# Shaping a Minibinder for a Winged Helix-Turn-Helix Domain

How can a small protein cover a nonpolar patch surrounded by charge? The site on this betaproteobacterial winged helix-turn-helix domain combines alanine and methionine side chains with several arginines, spread over helices and neighboring strands. A binder must displace water from the nonpolar surface while accommodating the polar groups around it.

Target sequence: MTAQNQFDPSDTTKGRQRATLYTDLRKGTVSTIHAREVLGIMSPAARIMELRRQGHKIVTRAARVVDAAGVSHRSAIYELIVGAA

Starting binder, 94 residues: SEELSEEEKEVLEILRRIVGEDNELYQIFGDGDIEKYAGKYTKEQLEQFLRDIAIEVDDEELREKLLEVGNKMVDRQMEKLKKVREAAIAARQQ

Folding the sequences together gives this model.
């Protein structure tokens, strides 16, 4: 068994988080707030970095996002780009 | 030697709090095993990661410090990773 893939997740939880995040990114943008509150992903930036490493083109914007309690937060907004040059 | 400045230690602590010790960015900038990341990420990708996590830092001055100091650390670590990769290629002549 060779370790050619250094980014192979050693934790199935991280793999499931990437799949969940990718599924939502295919539907539309995903905020850090949404990832934490709805998807249960505490470190979405880490999963995004892993997805970028896999070749996905994902852009990040900063925006204010209102959480479930109505509170406004600074948040990253992630968008998957399909077919970009 | 590789002694981190006080500002660099502060950046590492911010990274640890936001993304955790198992995060690759934290490990790349720490005094750990950076060889496994040689050739894995570009400078632009590491800088983008810093921008992603900096968005969540509430304090404006701390956010600016994270980006300023962090980008300099990216430059330094990318140079180290490039040298590691070049040495590995030279050692393996196939």
């Amino acid at each position: 068994m060779t370790a050619q893939n250094q980014f192979d997740p050693s934790d199935t939880t991280k793999g499931r988080q990437r799949a969940t995040l990718y599924t939502d990114l295919r539907k539309g943008t995903v905020s850090t707030i949404h990832a934490r509150e709805v998807l249960g992903i505490m470190s979405p930036a880490a999963r995004i970095m892993e997805l970028r490493r896999q070749g996905h083109k994902i852009v990040t914007r900063a925006a204010r996002v209102v959480d479930a309690a109505g509170v406004s937060h600074r948040s990253a907004i992630y968008e998957l780009i399909v077919g970009a040059a | 030697s590789e002694e981190l400045s006080e500002e660099e230690k502060e950046v590492l602590e911010i990274l640890r709090r936001i993304v955790g010790e198992d995060n690759e960015l934290y490990q790349i900038f720490g005094d750990g095993d950076i060889e496994k990341y040689a050739g894995k990420y570009t400078k632009e990708q590491l800088e983008q990661f810093l921008r992603d996590i900096a968005i969540e830092v509430d304090d404006e001055e701390l956010r600016e410090k994270l980006l300023e100091v962090g980008n300099k650390m990216v430059d330094r670590q990318m140079e180290k990773l490039k040298k590691v990769r070049e040495a590995a290629i030279a050692a393996r002549q196939q």

Nothing here was measured: all structures and effects on binding are a model's predictions. Each design is made from, and compared with, the parent, meaning the best design so far. Mutations are always in the binder, and residues of the target are labeled as such.

## The fourth helix and its neighbors

Glu24→Leu + Lys36→Ser + Leu46→Tyr + Asp52→Lys gives a far poorer predicted binder, which the model cannot place reliably. In the parent, Asp52 forms a salt bridge with target Arg52 and a hydrogen bond with target Thr60, while the other mutated residues make little contact. Lysine would turn that attraction into repulsion, making it the leading suspect, although the mutations are not tested separately.

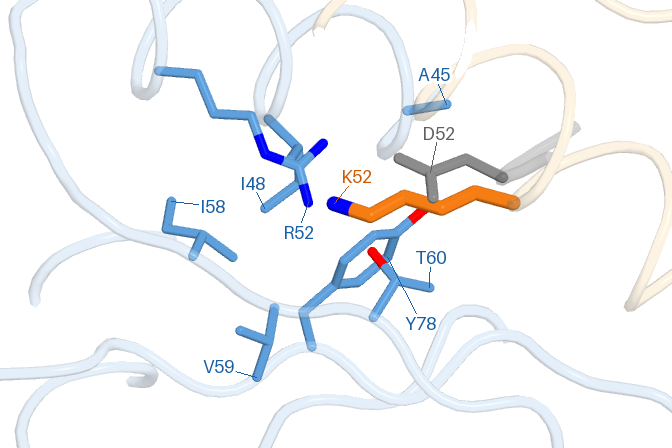
Asp52→Lys on the parent's pose near target Arg52, Thr60 and Tyr78, with the old side chain gray, the new one orange and target residues blue. In every panel, a dashed line is a polar contact in that particular model; some don't hold up in repeat predictions, and the text doesn't count them.

Phe49→Lys alone is strongly disfavored by the calculation and leaves the binding mode uncertain. The phenylalanine ring lies against target Ala45 and Met49. Lysine probably fails to replace this broad nonpolar face, and burying its charge would carry a desolvation cost.

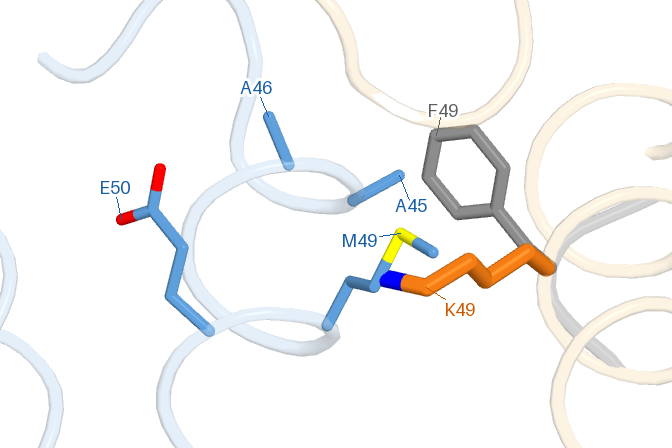
Phe49→Lys on the parent's pose, with target Ala45, Ala46 and Met49.

Lys36→Leu, in the third helix, is predicted to be harmless but brings no gain, so the parent is retained. Neither side chain makes lasting contact with the target, which likely explains why exchanging charge for hydrocarbon matters so little.

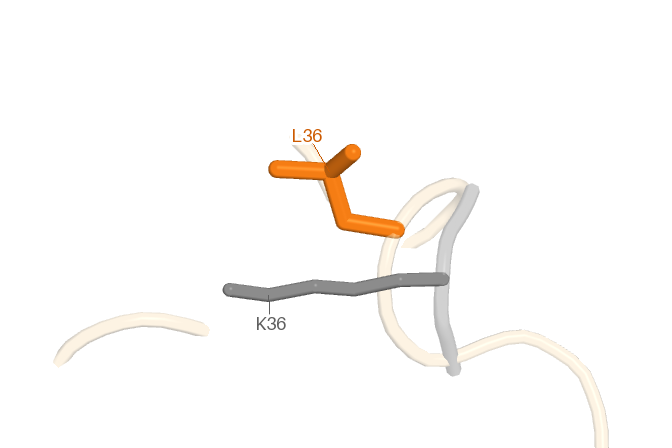
Lys36→Leu, with no target residue near enough to draw.

## The face toward the target's strands

Tyr37→His + Lys40→Asn + Ile55→Val + Glu56→Arg is predicted to be very harmful, and no dependable complex emerges. The parent's Glu56 pairs with target Arg36 and hydrogen-bonds to target Thr32, so arginine would bring like charges together. Valine also shortens the side chain resting on target Ala62, Ser75 and Ala76, and asparagine may disturb the contact Lys40 makes with target Arg53. Any of these could contribute.

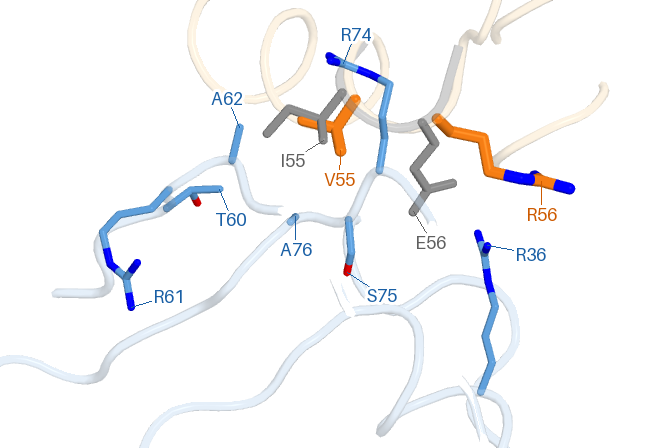
Ile55→Val + Glu56→Arg on the parent's pose, with target Arg36, Ala62, Ser75 and Ala76.

Ile18→Val + Phe49→His + Ile55→Lys + Val57→Ile yields a poorer predicted binder whose position is unresolved. The changes at 18 and 57 are conservative and affect only glancing contacts. The likelier cause is that Phe49 and Ile55, both nonpolar and both seated on the target, give way to polar residues.

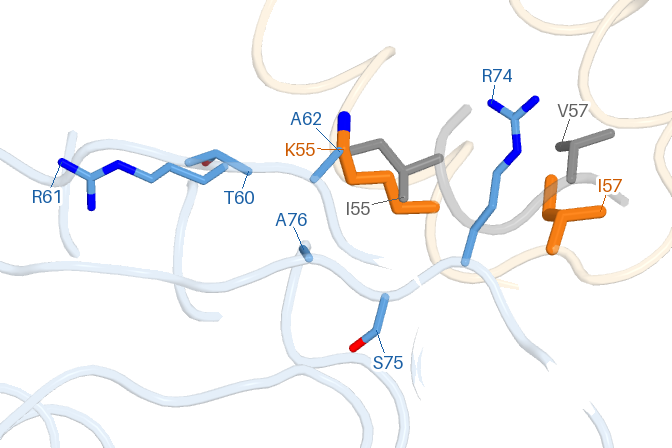
Ile55→Lys + Val57→Ile, with target Ala62, Arg74, Ser75 and Ala76.

The calculation also disfavors Asp22→Asn + Glu24→Ile + Tyr41→Phe + Ile55→Gln, again without settling on a pose. Glutamine would put an amide where isoleucine covers the strands, plausibly a poor exchange. However, this design also removes two negative charges and the hydroxyl of Tyr41, a loop residue lying against target Met49 and Arg53, so the cause remains open.

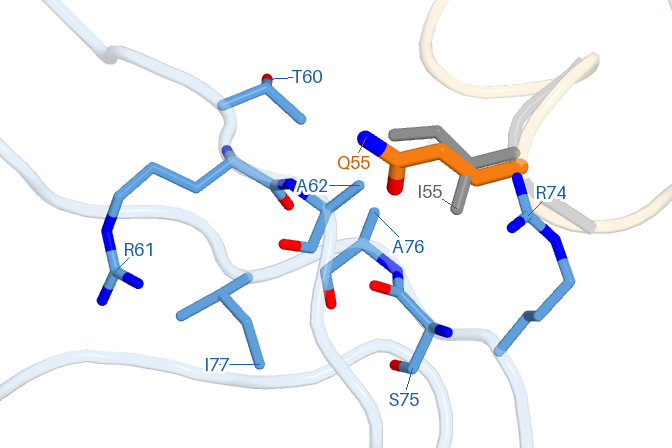
Ile55→Gln on the parent's pose, with target Ala62, Ser75 and Ala76.

## Around target Ala45 and Met49

Ile53→Glu produces a much better predicted binder and becomes the parent. Isoleucine only grazes target Ala45, whereas glutamate rests against it. Elsewhere, Glu24 gains a salt bridge to target Arg47 and contact with target Ala46, and Tyr37 meets target Met49. The new carboxylate forms no salt bridge itself, so the benefit may come from better overall seating or from general attraction to a basic site.

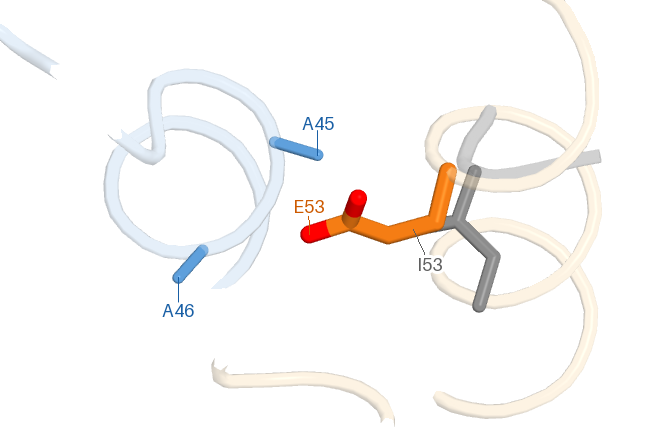
Ile53→Glu, with target Ala45 and Ala46.

Glu68→Lys, in the fifth helix, is neutral in the calculation and is not kept. Neither residue engages the target. Tyr37 loses its contact with target Met49, and Lys40 is no longer close to the like charge of target Arg53, with no net effect.

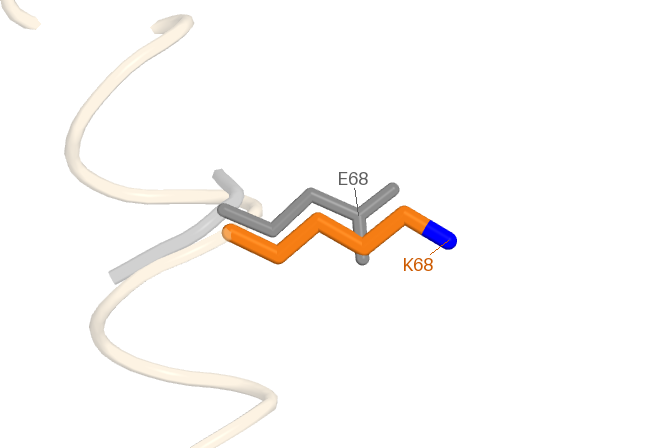
Glu68→Lys, with no target residue within drawing range.

Glu24→Met + Tyr41→Asn + Glu53→Tyr + Val57→Lys is strongly disfavored by the model. Methionine gives up the salt bridges of Glu24 to target Lys14 and Arg47, asparagine loses the hold of Tyr41 on target Met49 and Arg53, and the new tyrosine only brushes target Ala45. The binder shifts, and Lys40 leaves target Arg53. These combined losses probably outweigh a new contact between Asp52 and target Ala45.

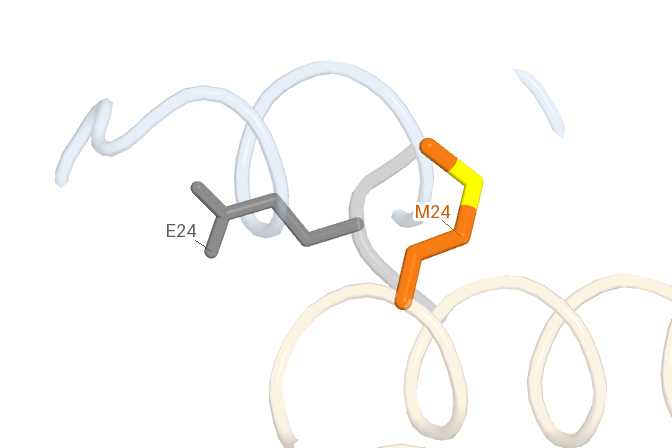
Glu24→Met, with the parent laid onto the new pose and no target residue close enough to show.

Leu46→Val is predicted to be harmful. Leucine makes only marginal contact with target Met49, and the shorter valine loses it. Packing also disappears between Glu24 and target Ala46, Tyr37 and target Met49, and Lys40 and target Arg53. Leucine may therefore help position its neighbors, a role for which β-branched valine, a poorer helix former, is less suited.

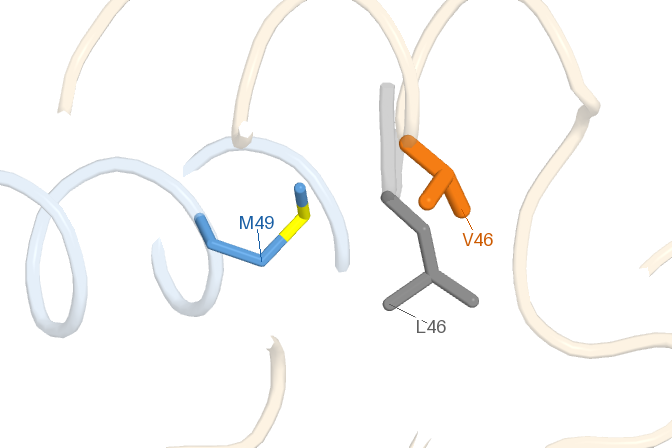
Leu46→Val, with target Met49.

Leu25→Val + Gln27→Ala + Glu53→Ile + Glu64→Arg is favored by the calculation and becomes the new parent. Val25 lightly touches target Ala46, the restored Ile53 now sits against target Ala45, and positions 27 and 64 remain clear of the target. Asp22 gains salt bridges to target Lys14 and Arg47, while Glu24 lets go of target Ala46 and Arg47, and Tyr37 of target Met49.

No single mutation can be credited, but glutamate at 53 is evidently dispensable in this background. Both improved parents bring residue 53 against target Ala45 and an acid to target Arg47, suggesting that this arrangement matters more than the particular residues providing it.

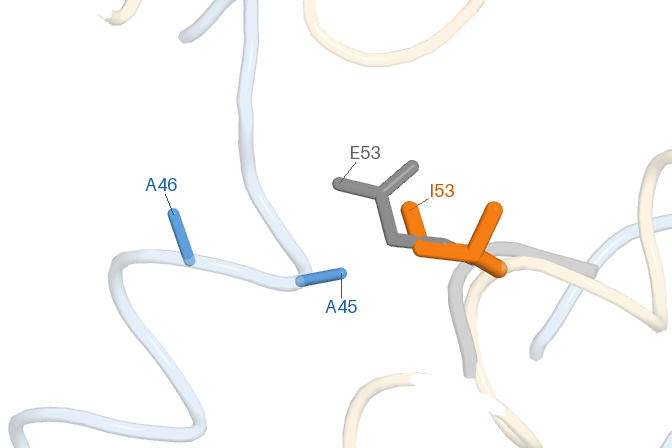
Glu53→Ile, with target Ala45 and Ala46.

## The loops and the charged rim

Val19→Leu + Glu21→Tyr + Phe49→Lys + Glu56→Gln is a far poorer predicted binder, with no trustworthy placement. Phe49, which now covers target Ala46 as well as Ala45 and Met49, undergoes a mutation that was already damaging alone. Glutamine also removes the charge paired with target Arg36. These changes obscure any effect at Glu21, which has no stable contact, or Val19, whose backbone hydrogen-bonds to target Ser43.

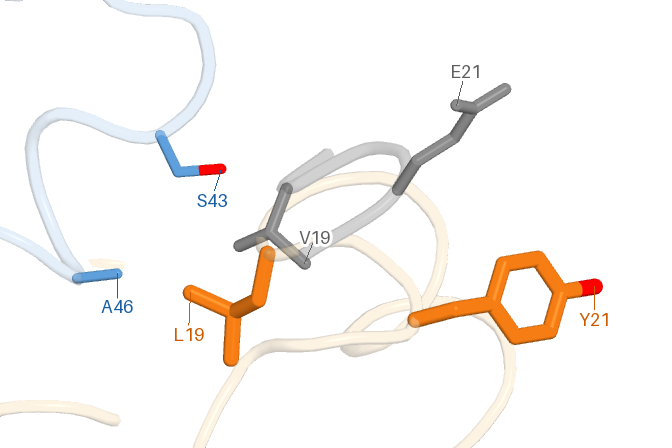
Val19→Leu + Glu21→Tyr on the parent's pose, with target Ser43 and Ala46.

The model disfavors Glu24→Met + Tyr41→Trp + Ile55→Glu + Glu56→Val and docks it differently. Met24 and Trp41 lie against target Arg36 and Met42. Glu55 pairs with target Lys14, far from the strands that isoleucine covered, and Val56 trades a salt bridge with target Arg36 for packing on target Ala46, Met49 and Glu50. Individually reasonable contacts apparently fail to compensate for the original arrangement.

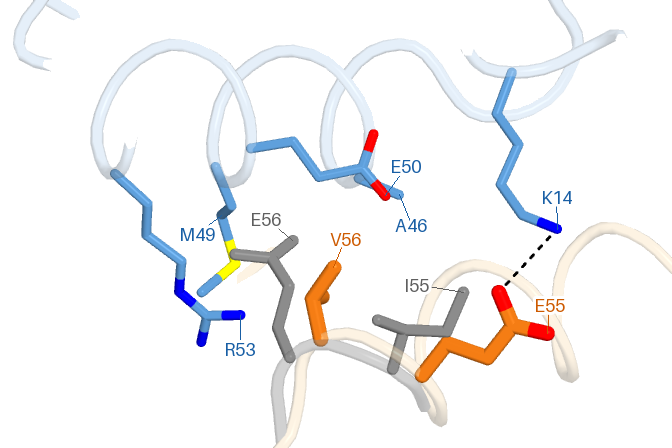
Ile55→Glu + Glu56→Val, with the parent laid onto the new pose near target Lys14, Ala46, Met49 and Arg53.

Asp22→Glu is predicted to be harmless, and the parent stands. The longer acid keeps the salt bridge to target Arg47 but loses the one to target Lys14. It also hydrogen-bonds to target Ser43 and packs against that residue and target Ala46, so gains and losses seem to balance.

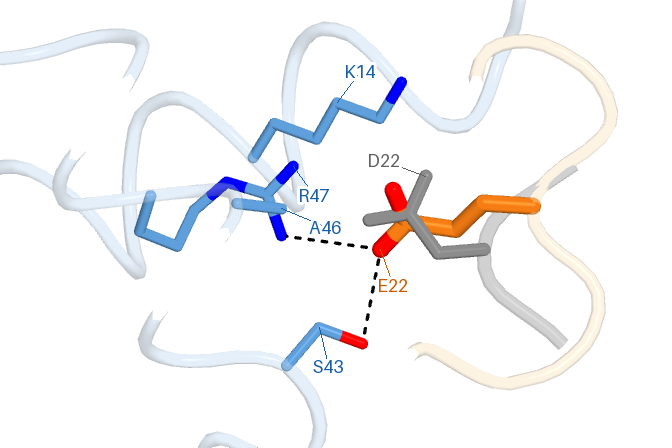
Asp22→Glu, with target Lys14, Ser43, Ala46 and Arg47.

Tyr41→Arg is predicted to be severely harmful. Like tyrosine, arginine lies against target Met49 and Arg53, but it brings a positive charge close to the latter. Repulsion, perhaps together with loss of the aromatic ring, is the likely explanation. Keeping the same neighbors does not guarantee suitable chemistry.

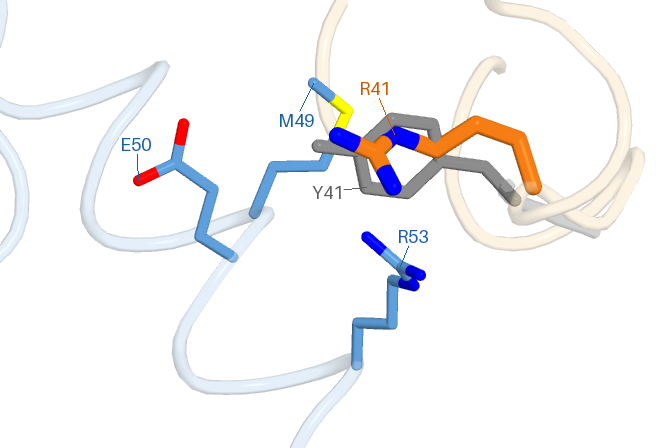
Tyr41→Arg, with target Met49, Glu50 and Arg53.

Glu21→Asp + Asp22→Thr + Gln45→Arg + Glu56→Leu gives a much poorer predicted binder. Asp21 picks up target Lys14, but Thr22 loses the salt bridges to target Lys14 and Arg47. Leu56 exchanges the ion pair with target Arg36 for packing on target Thr32 and Ser75, Arg45 adds positive charge near target Arg52 and Arg53, and Asp52 loses contact with target Tyr78. Together, these changes probably weaken the charge match at the rim.

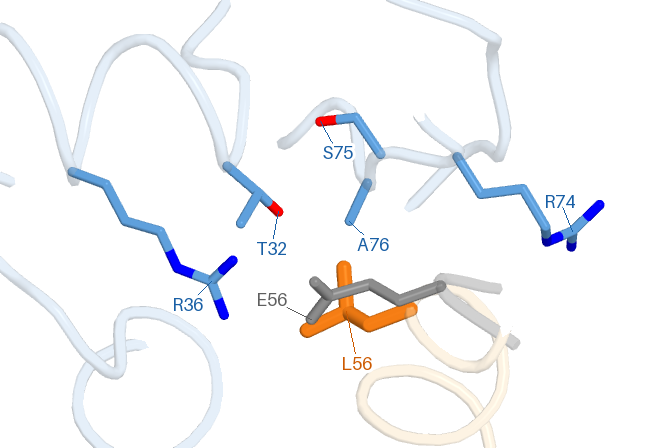
Glu56→Leu, with target Thr32, Arg36 and Ser75.

## What the target asks of a binder

The best design differs from the start by Leu25→Val + Gln27→Ala + Glu64→Arg, position 53 having returned to isoleucine. It is a far better predicted binder than the starting design, and its interface is modeled with confidence.

Final sequence: SEELSEEEKEVLEILRRIVGEDNEVYAIFGDGDIEKYAGKYTKEQLEQFLRDIAIEVDDEELRRKLLEVGNKMVDRQMEKLKKVREAAIAARQQ

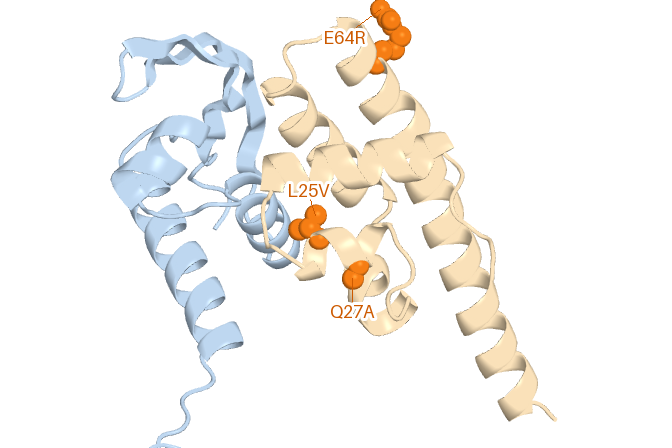
The final complex, with the target pale blue, the binder pale orange and side chains that differ from the start as orange spheres.

The predictions favor an uncharged, largely aromatic center: Phe49 over target Ala45, Ala46 and Met49, and Tyr41 against target Met49 and Arg53. Leucine is preferred to valine at 46, while either isoleucine or glutamate at 53 can meet target Ala45, depending on the background. Ile55 covers target Ala62, Ser75 and Ala76 and appears worth keeping, although it is never mutated alone.

Around this center, the predictions favor acids facing the target's bases: aspartate or glutamate at 22 for target Arg47, Glu24 for target Lys14, Asp52 for target Arg52, and Glu56 for target Arg36. The case for these pairs rests on modeled contacts and combined mutations. The clearest changes to avoid are lysine at 49 and arginine at 41, followed by removal or reversal of the rim's negative charges. Positions 36 and 68, away from the target, tolerate the substitutions tried without predicted benefit.